A protein surface that mixes carboxylates with exposed hydrocarbon poses an awkward chemical problem, because a partner must cover the greasy patches without leaving the neighbouring charges stripped of water and unpaired. The site considered here, on a short-chain dehydrogenase from the Terrabacteria group, was of this kind, and its partner was a 74-residue helical minibinder.

The target sequence, possibly a single domain of the enzyme, was: MEKHEFGIIDSFEENKWYSDYEPEKYNCISVNDDLVEELIIKYNEELMAIKTYFQVTTQPGVGLDYCGVTLIPPESLKQFRDVIIKANSHYQSQELKLLIEKVSDAIIKNKYLIHYGI

The starting binder was: LTPRERRFLEKAQRRIAKQRRRFEEALRAGEGLAEFARKLRILMPNLDVDDIAGRATYEGLREIADLAQAAANQ

All structures and effects on binding were computed rather than measured, each outcome reflecting how a structure prediction model rated the interface. Every variant was made from and compared with the baseline, the best design up to that point. Mutations always refer to the binder.

The first variant carried D48→N, at a loop aspartate that only grazed target Q59. It scored far above the starting design and became the baseline. In a shifted pose, N48 lay against target F54 and formed a backbone hydrogen bond to target D65, while binder N46 gained hydrogen bonds to target N44 and the Y66 backbone. Removing a negative charge probably let the loop settle beside the acidic D65.

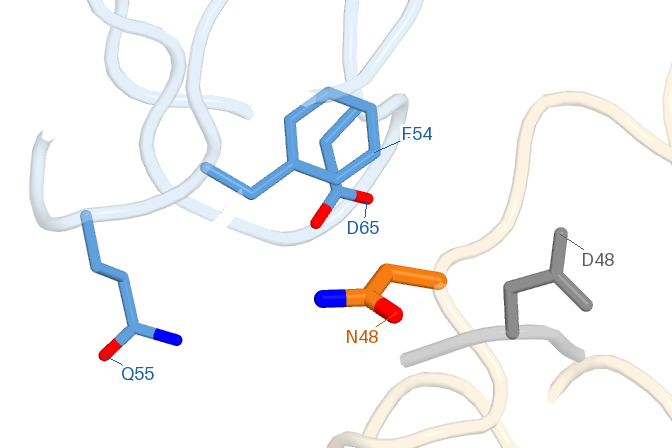
D48→N near target F54, Q55 and D65, with the old side chain in gray (overlaid on the new pose), the new one in orange and target residues in blue. In every panel, a dashed line is a polar contact in that particular model; the text goes by what most predictions agree on, which may be fewer bonds.

N46→K and N48→S altered that same loop, where N46 touched target I40, N44 and Y66, and N48 met F54 and D65. The modelled interaction became far weaker. The binder shifted, leaving K46 against target F54 and S48 without a stable partner. Loss of the loop's hydrogen bonds was a likely cause, although the two mutations could not be separated.

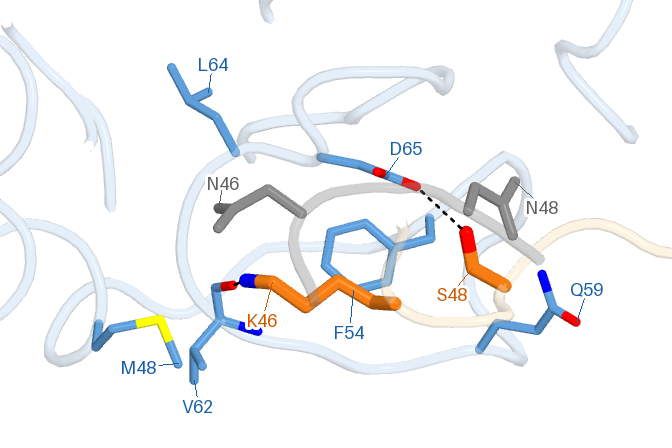
N46→K and N48→S near target M48, F54 and D65, with the old binder overlaid on the new pose.

R4→S in the first helix and D66→E in the third replaced residues that had no persistent target contact. The variant ranked level with the baseline and was not kept. S4 hydrogen-bonded to target D20, and binder K11 gained a salt bridge to target E2, but binder K18 lost its bridge to E37. These changes may have offset one another.

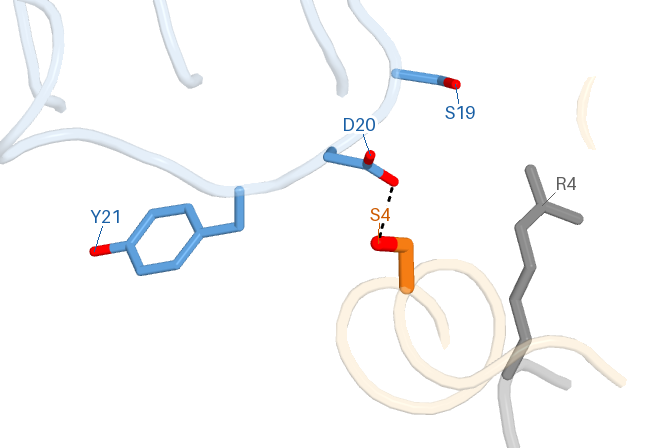
R4→S beside target S19, D20 and Y21, with the old binder overlaid on the new pose.

K39→R changed a second-helix lysine resting on target I41, and N46→M removed the amide bonded to target N44. This pair ranked far worse. R39 added a salt bridge to target E38, and M46 reached target M48 and L64 while keeping the backbone bond to Y66, yet binder N48 lost its hold on F54 and D65. The new contacts apparently did not compensate for a less well seated loop.

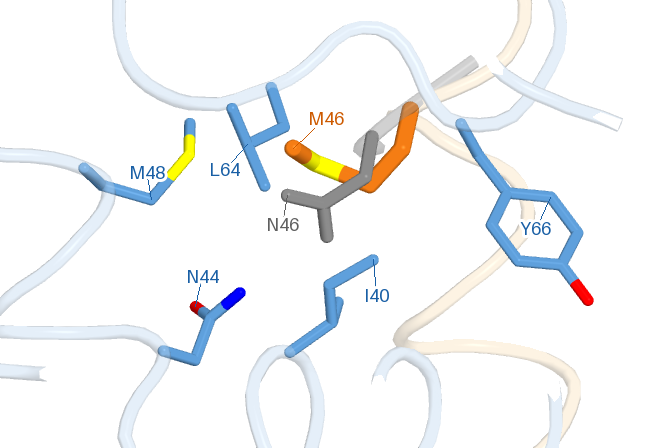
N46→M among target I40, N44, M48, L64 and Y66.

R15→L was combined with D51→L. In the first helix, R15 had lain against target C67 and I118 and hydrogen-bonded to the I118 backbone, whereas loop residue D51 had no regular partner. The variant scored far below the baseline. The binder could not be placed reliably, so there were no contacts to explain the result.

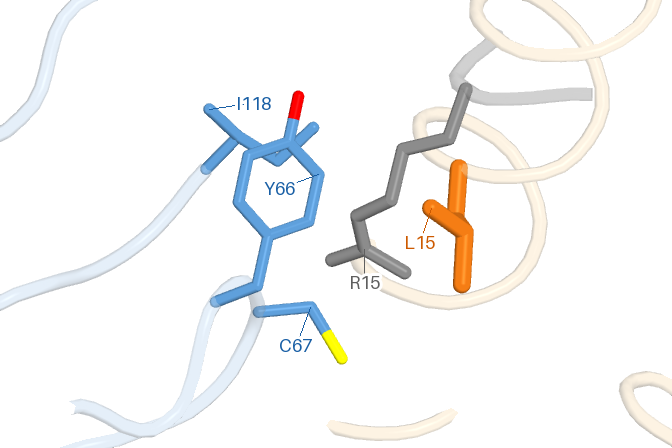
R15→L with target Y66, C67 and I118.

The same arginine was replaced in R15→E, alongside I42→V, which shortened a second-helix side chain touching target I41 and N44. The modelled interaction weakened. V42 kept both neighbours, and E15 hydrogen-bonded to target Y66 but sat close to the target carboxylates D33 and E37. Charge repulsion was a plausible reason, though the smaller valine may also have contributed.

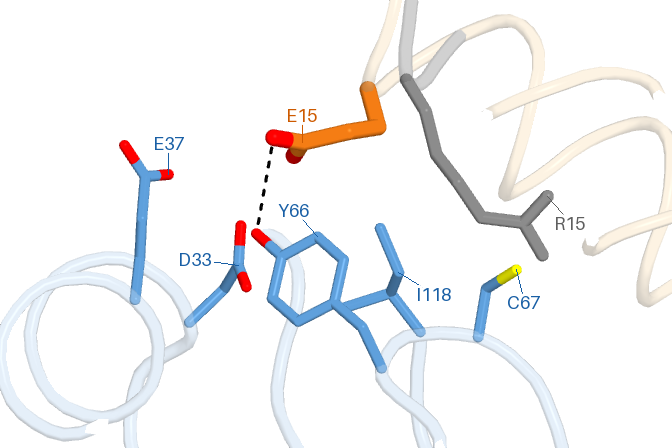
R15→E near target D33, E37, Y66, C67 and I118.

L43→F enlarged a second-helix leucine nestled against target E37, I40 and Y66, while N48→S shortened the loop residue at target F54 and D65. Together they ranked far worse, and no trustworthy binding geometry emerged. The ring may have been too bulky, but S48 had already appeared in another low-ranking variant and could equally have been responsible.

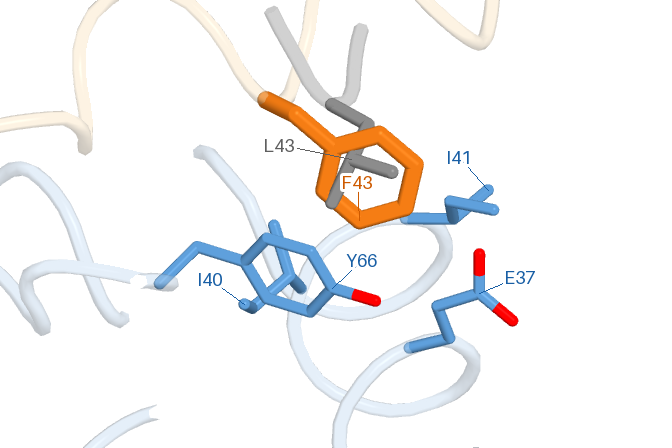
L43→F with target E37, I40, I41 and Y66.

L43→I changed the branching of that leucine, and R22→M removed a first-helix arginine that formed salt bridges with target D34 and E37. The result again scored far below the baseline. I43 retained the leucine's neighbours and added target I41, but M22 scarcely reached E37, and in the shifted pose binder R15 lost target I118. The missing salt bridges may have helped to position the first helix, although an effect of the isoleucine could not be excluded.

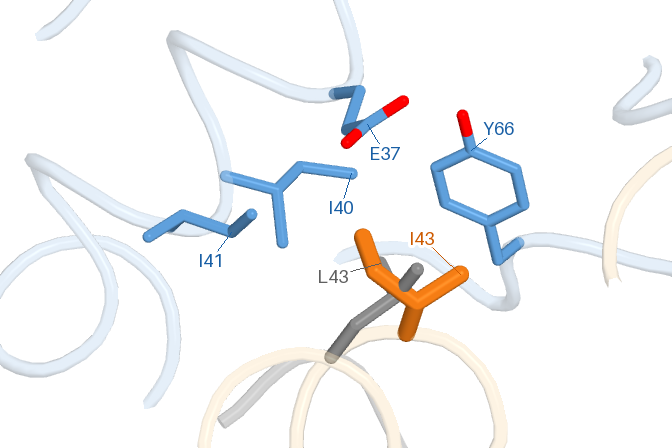
L43→I among target E37, I40, I41 and Y66.

R4→S, at an arginine still lacking a steady partner, was next paired with L47→I, at a loop leucine lying on target Y66 and C67. The modelled interaction grew stronger, and both mutations entered the baseline. I47 kept the same partners, S4 touched target D20 and hydrogen-bonded to the Y21 backbone, and binder R7 and F8 also gained contact with Y21. Because R4→S had made little difference alongside D66→E, a better fit of I47 may have mattered, alone or together with the serine.

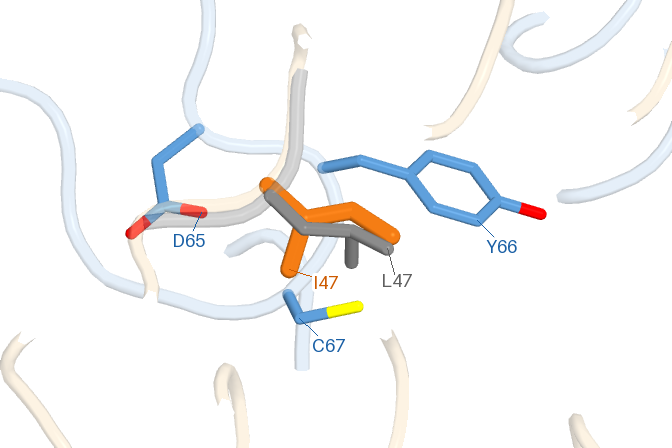
L47→I beside target D65, Y66 and C67.

R15→V and D51→T followed. In this baseline, R15 formed a salt bridge with target D33, bonded to the Y66 and G117 backbones and leaned on Y66 and I118, while binder D51 lay near the like charge of target D65. The variant ranked better and was carried forward. V15 touched only target I118, T51 brushed target Q55, and binder K11 now bonded to the G117 backbone. Relief of repulsion at D65 may have outweighed the lost arginine contacts. Why leucines at both positions had fared so differently in the earlier baseline remained unexplained.

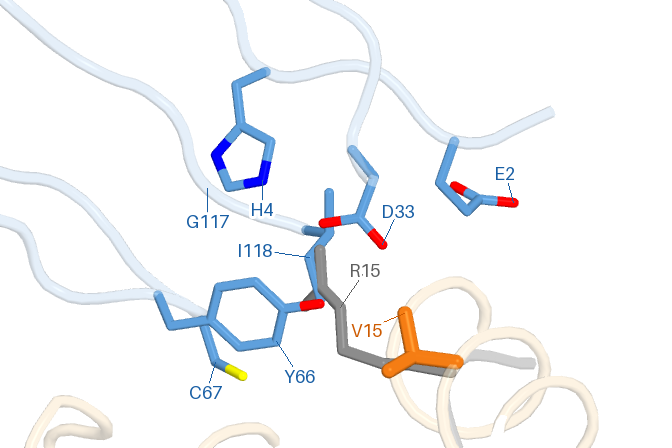
R15→V near target D33, Y66, G117 and I118.

K11→R and K18→N replaced lysines on the first helix, the former engaging target G117 and I118, the latter forming salt bridges with target D33, D34 and E37. This variant scored below the baseline. R11 stayed on I118 and found target E2 and the K3 backbone, but N18 made no lasting contact. A short, neutral amide probably could not stand in for lysine at the acidic cluster.

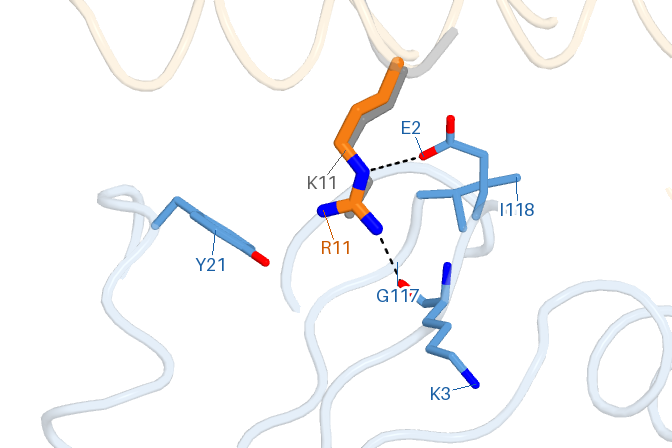
K11→R near target E2, K3, Y21, G117 and I118.

P45→A in the loop and G54→S in the third helix changed residues that only skimmed target M48 and C67, respectively. The ranking hardly moved, and neither was retained. A45 had no steady partner and S54 remained at the fringe of C67, suggesting that these peripheral positions tolerated small side chains.

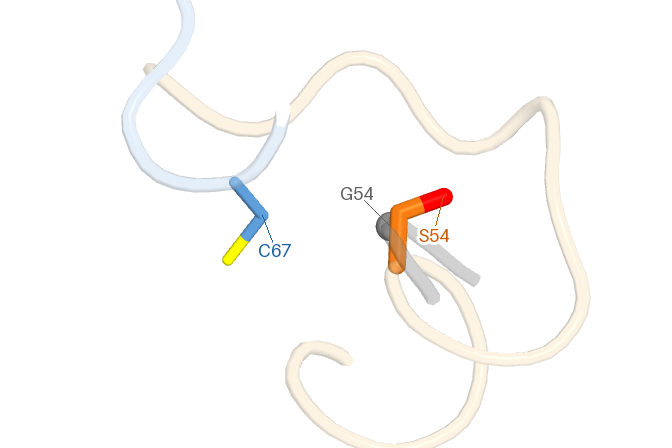
G54→S beside target C67.

R7→H, made alone, replaced a first-helix arginine resting on target Y21. The modelled interaction was essentially unchanged, so the baseline stood. Histidine lay against the same tyrosine, and either flat group, imidazole or guanidinium, seemed able to serve there.

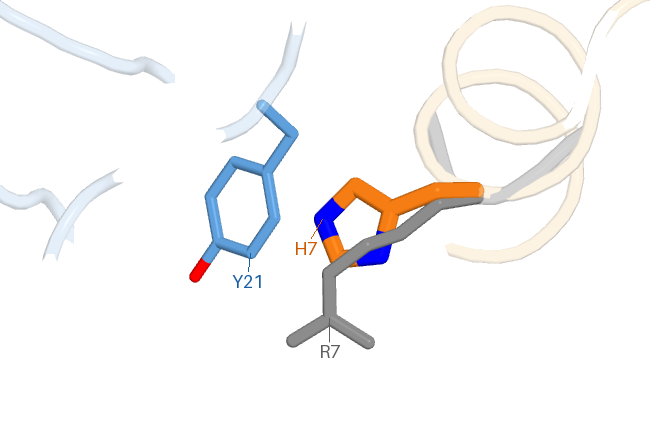
R7→H beside target Y21.

R14→H removed a first-helix arginine salt-bridged to target E2, and N48→L put hydrocarbon in place of the amide at target F54 and D65. The variant scored on a par with the baseline and was not adopted. H14 hydrogen-bonded to E2, while L48 preserved the asparagine's contacts, including the backbone bond. Position 48 thus appeared not to need an amide, consistent with D48→N having acted by removing a charge.

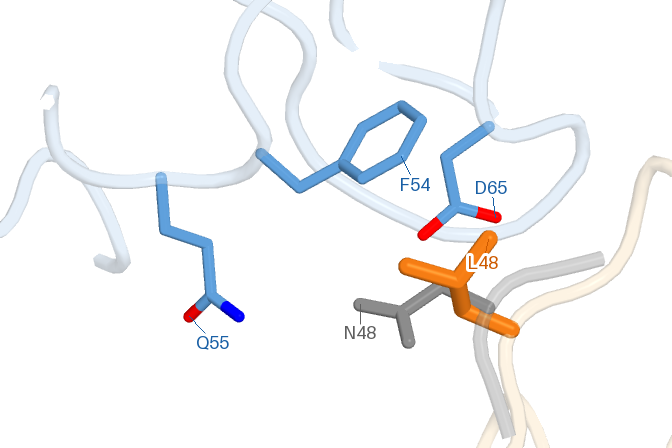
N48→L near target F54, Q55 and D65.

K18→Y and N48→F introduced aromatic rings where lysine met target D33, D34 and E37 and asparagine met target F54 and D65. The pair ranked worse. F48 kept the existing contacts and added target Q59, while Y18 lay against target E2, D33 and I118 and hydrogen-bonded to D33. Binder S4 also lost target D20 and Y21. The added packing was probably a poor exchange for the lysine's salt bridges.

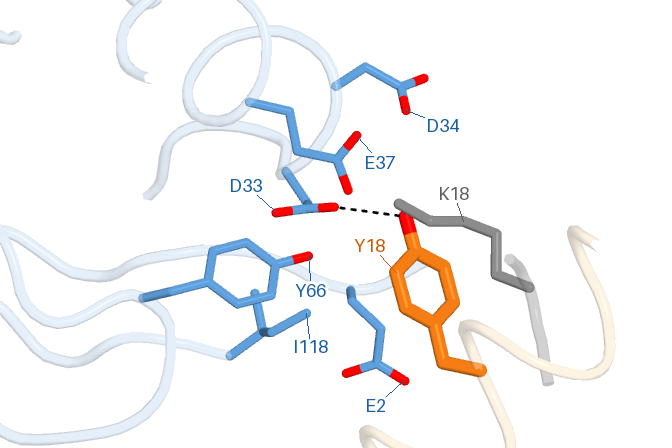
K18→Y among target E2, D33, D34, E37 and I118.

F8→L and L43→V trimmed hydrophobic side chains, with F8 in the first helix having covered target Y21, G68 and V69, and L43 target E37, I40 and Y66. A weaker modelled interaction resulted. L8 made only glancing contact with target I118, and V43 touched I41 and Y66 but no longer E37 or I40. Either smaller residue may have left its patch underfilled.

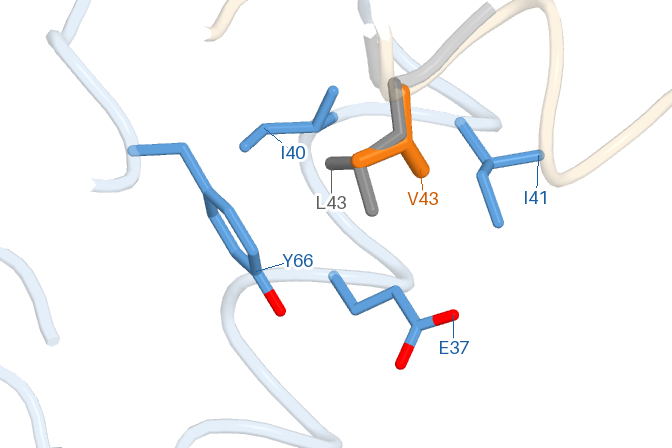
L43→V with target E37, I40, I41 and Y66.

F8→Y added a hydroxyl to the ring lying on target Y21, G68 and V69, and K18→Y again replaced the lysine at the acidic cluster. The variant scored below the baseline. Y8 left its patch and hydrogen-bonded to the target S19 backbone, Y18 bonded to target D33 as before, and binder R22 lost its bridge to D34. Both lost packing and lost charge could have contributed.

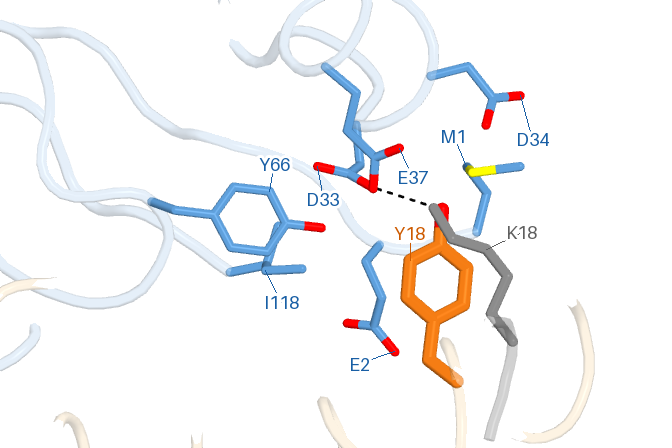
K18→Y near target M1, E2, D33, D34 and E37.

S4→Y enlarged the serine that touched target D20 and bonded to the Y21 backbone, while K18→N removed the charge facing target D33, D34 and E37. This combination ranked far worse. Y4 still touched D20 but lacked the hydrogen bond, and N18 again had no stable partner. The first helix had probably been loosened at both places.

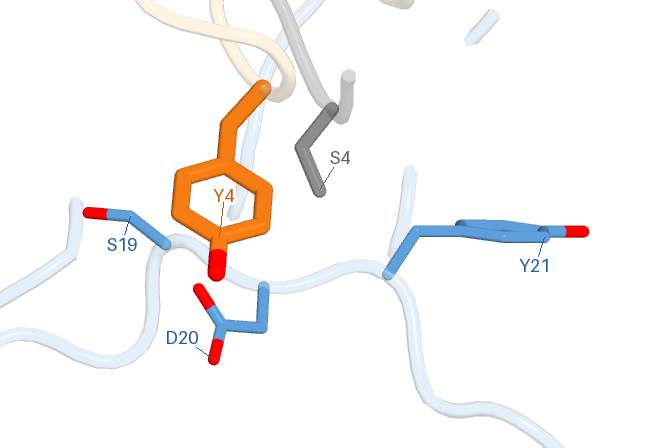
S4→Y beside target S19, D20 and Y21.

The best design overall was therefore the baseline carrying R4→S, R15→V, L47→I, D48→N and D51→T. It ranked far better than the starting binder, and its interface was predicted with confidence.

Its sequence was: LTPSERRFLEKAQRVIAKQRRRFEEALRAGEGLAEFARKLRILMPNINVDTIAGRATYEGLREIADLAQAAANQ

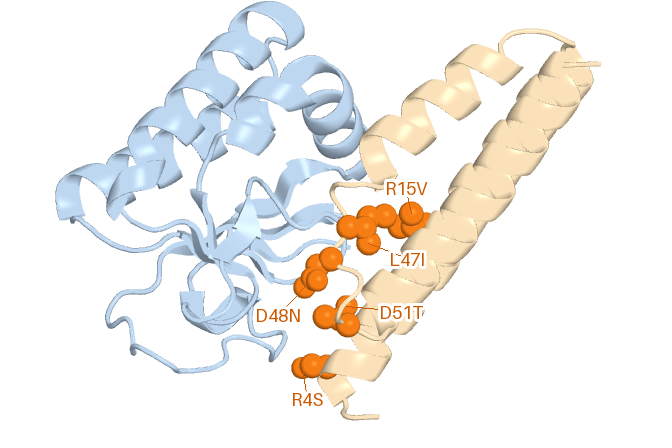
The final complex, with the target in pale blue, the binder in pale orange and side chains that differ from the start as orange spheres.

Taken together, the predictions favored long, positively charged side chains at binder positions 18 and 22, facing target D33, D34 and E37. Every variant lacking either charge ranked lower, although each also carried another mutation. They likewise favored closely fitted hydrophobic residues: phenylalanine at 8 on target Y21, G68 and V69, leucine at 43 on target I40 and Y66, and isoleucine at 47 on target Y66 and C67. In the binder loop, the preferred arrangement was asparagine at 46, bonded to target N44 and Y66, with an uncharged residue such as asparagine or leucine at 48, large enough to reach target F54. Serine at 4, valine at 15 and threonine at 51 were supported only as members of pairs, as was the isoleucine, while binder positions 7, 14, 45 and 54 tolerated the substitutions tried.

The predictions argued against resizing the hydrophobic residues at binder positions 8 and 43 or trading the loop's hydrogen bonds for bulk. They also disfavored carboxylates near the target's own, probably at binder positions 15 and 51, and most clearly at 48, where replacing acid with amide was enough to make the modelled interaction far stronger.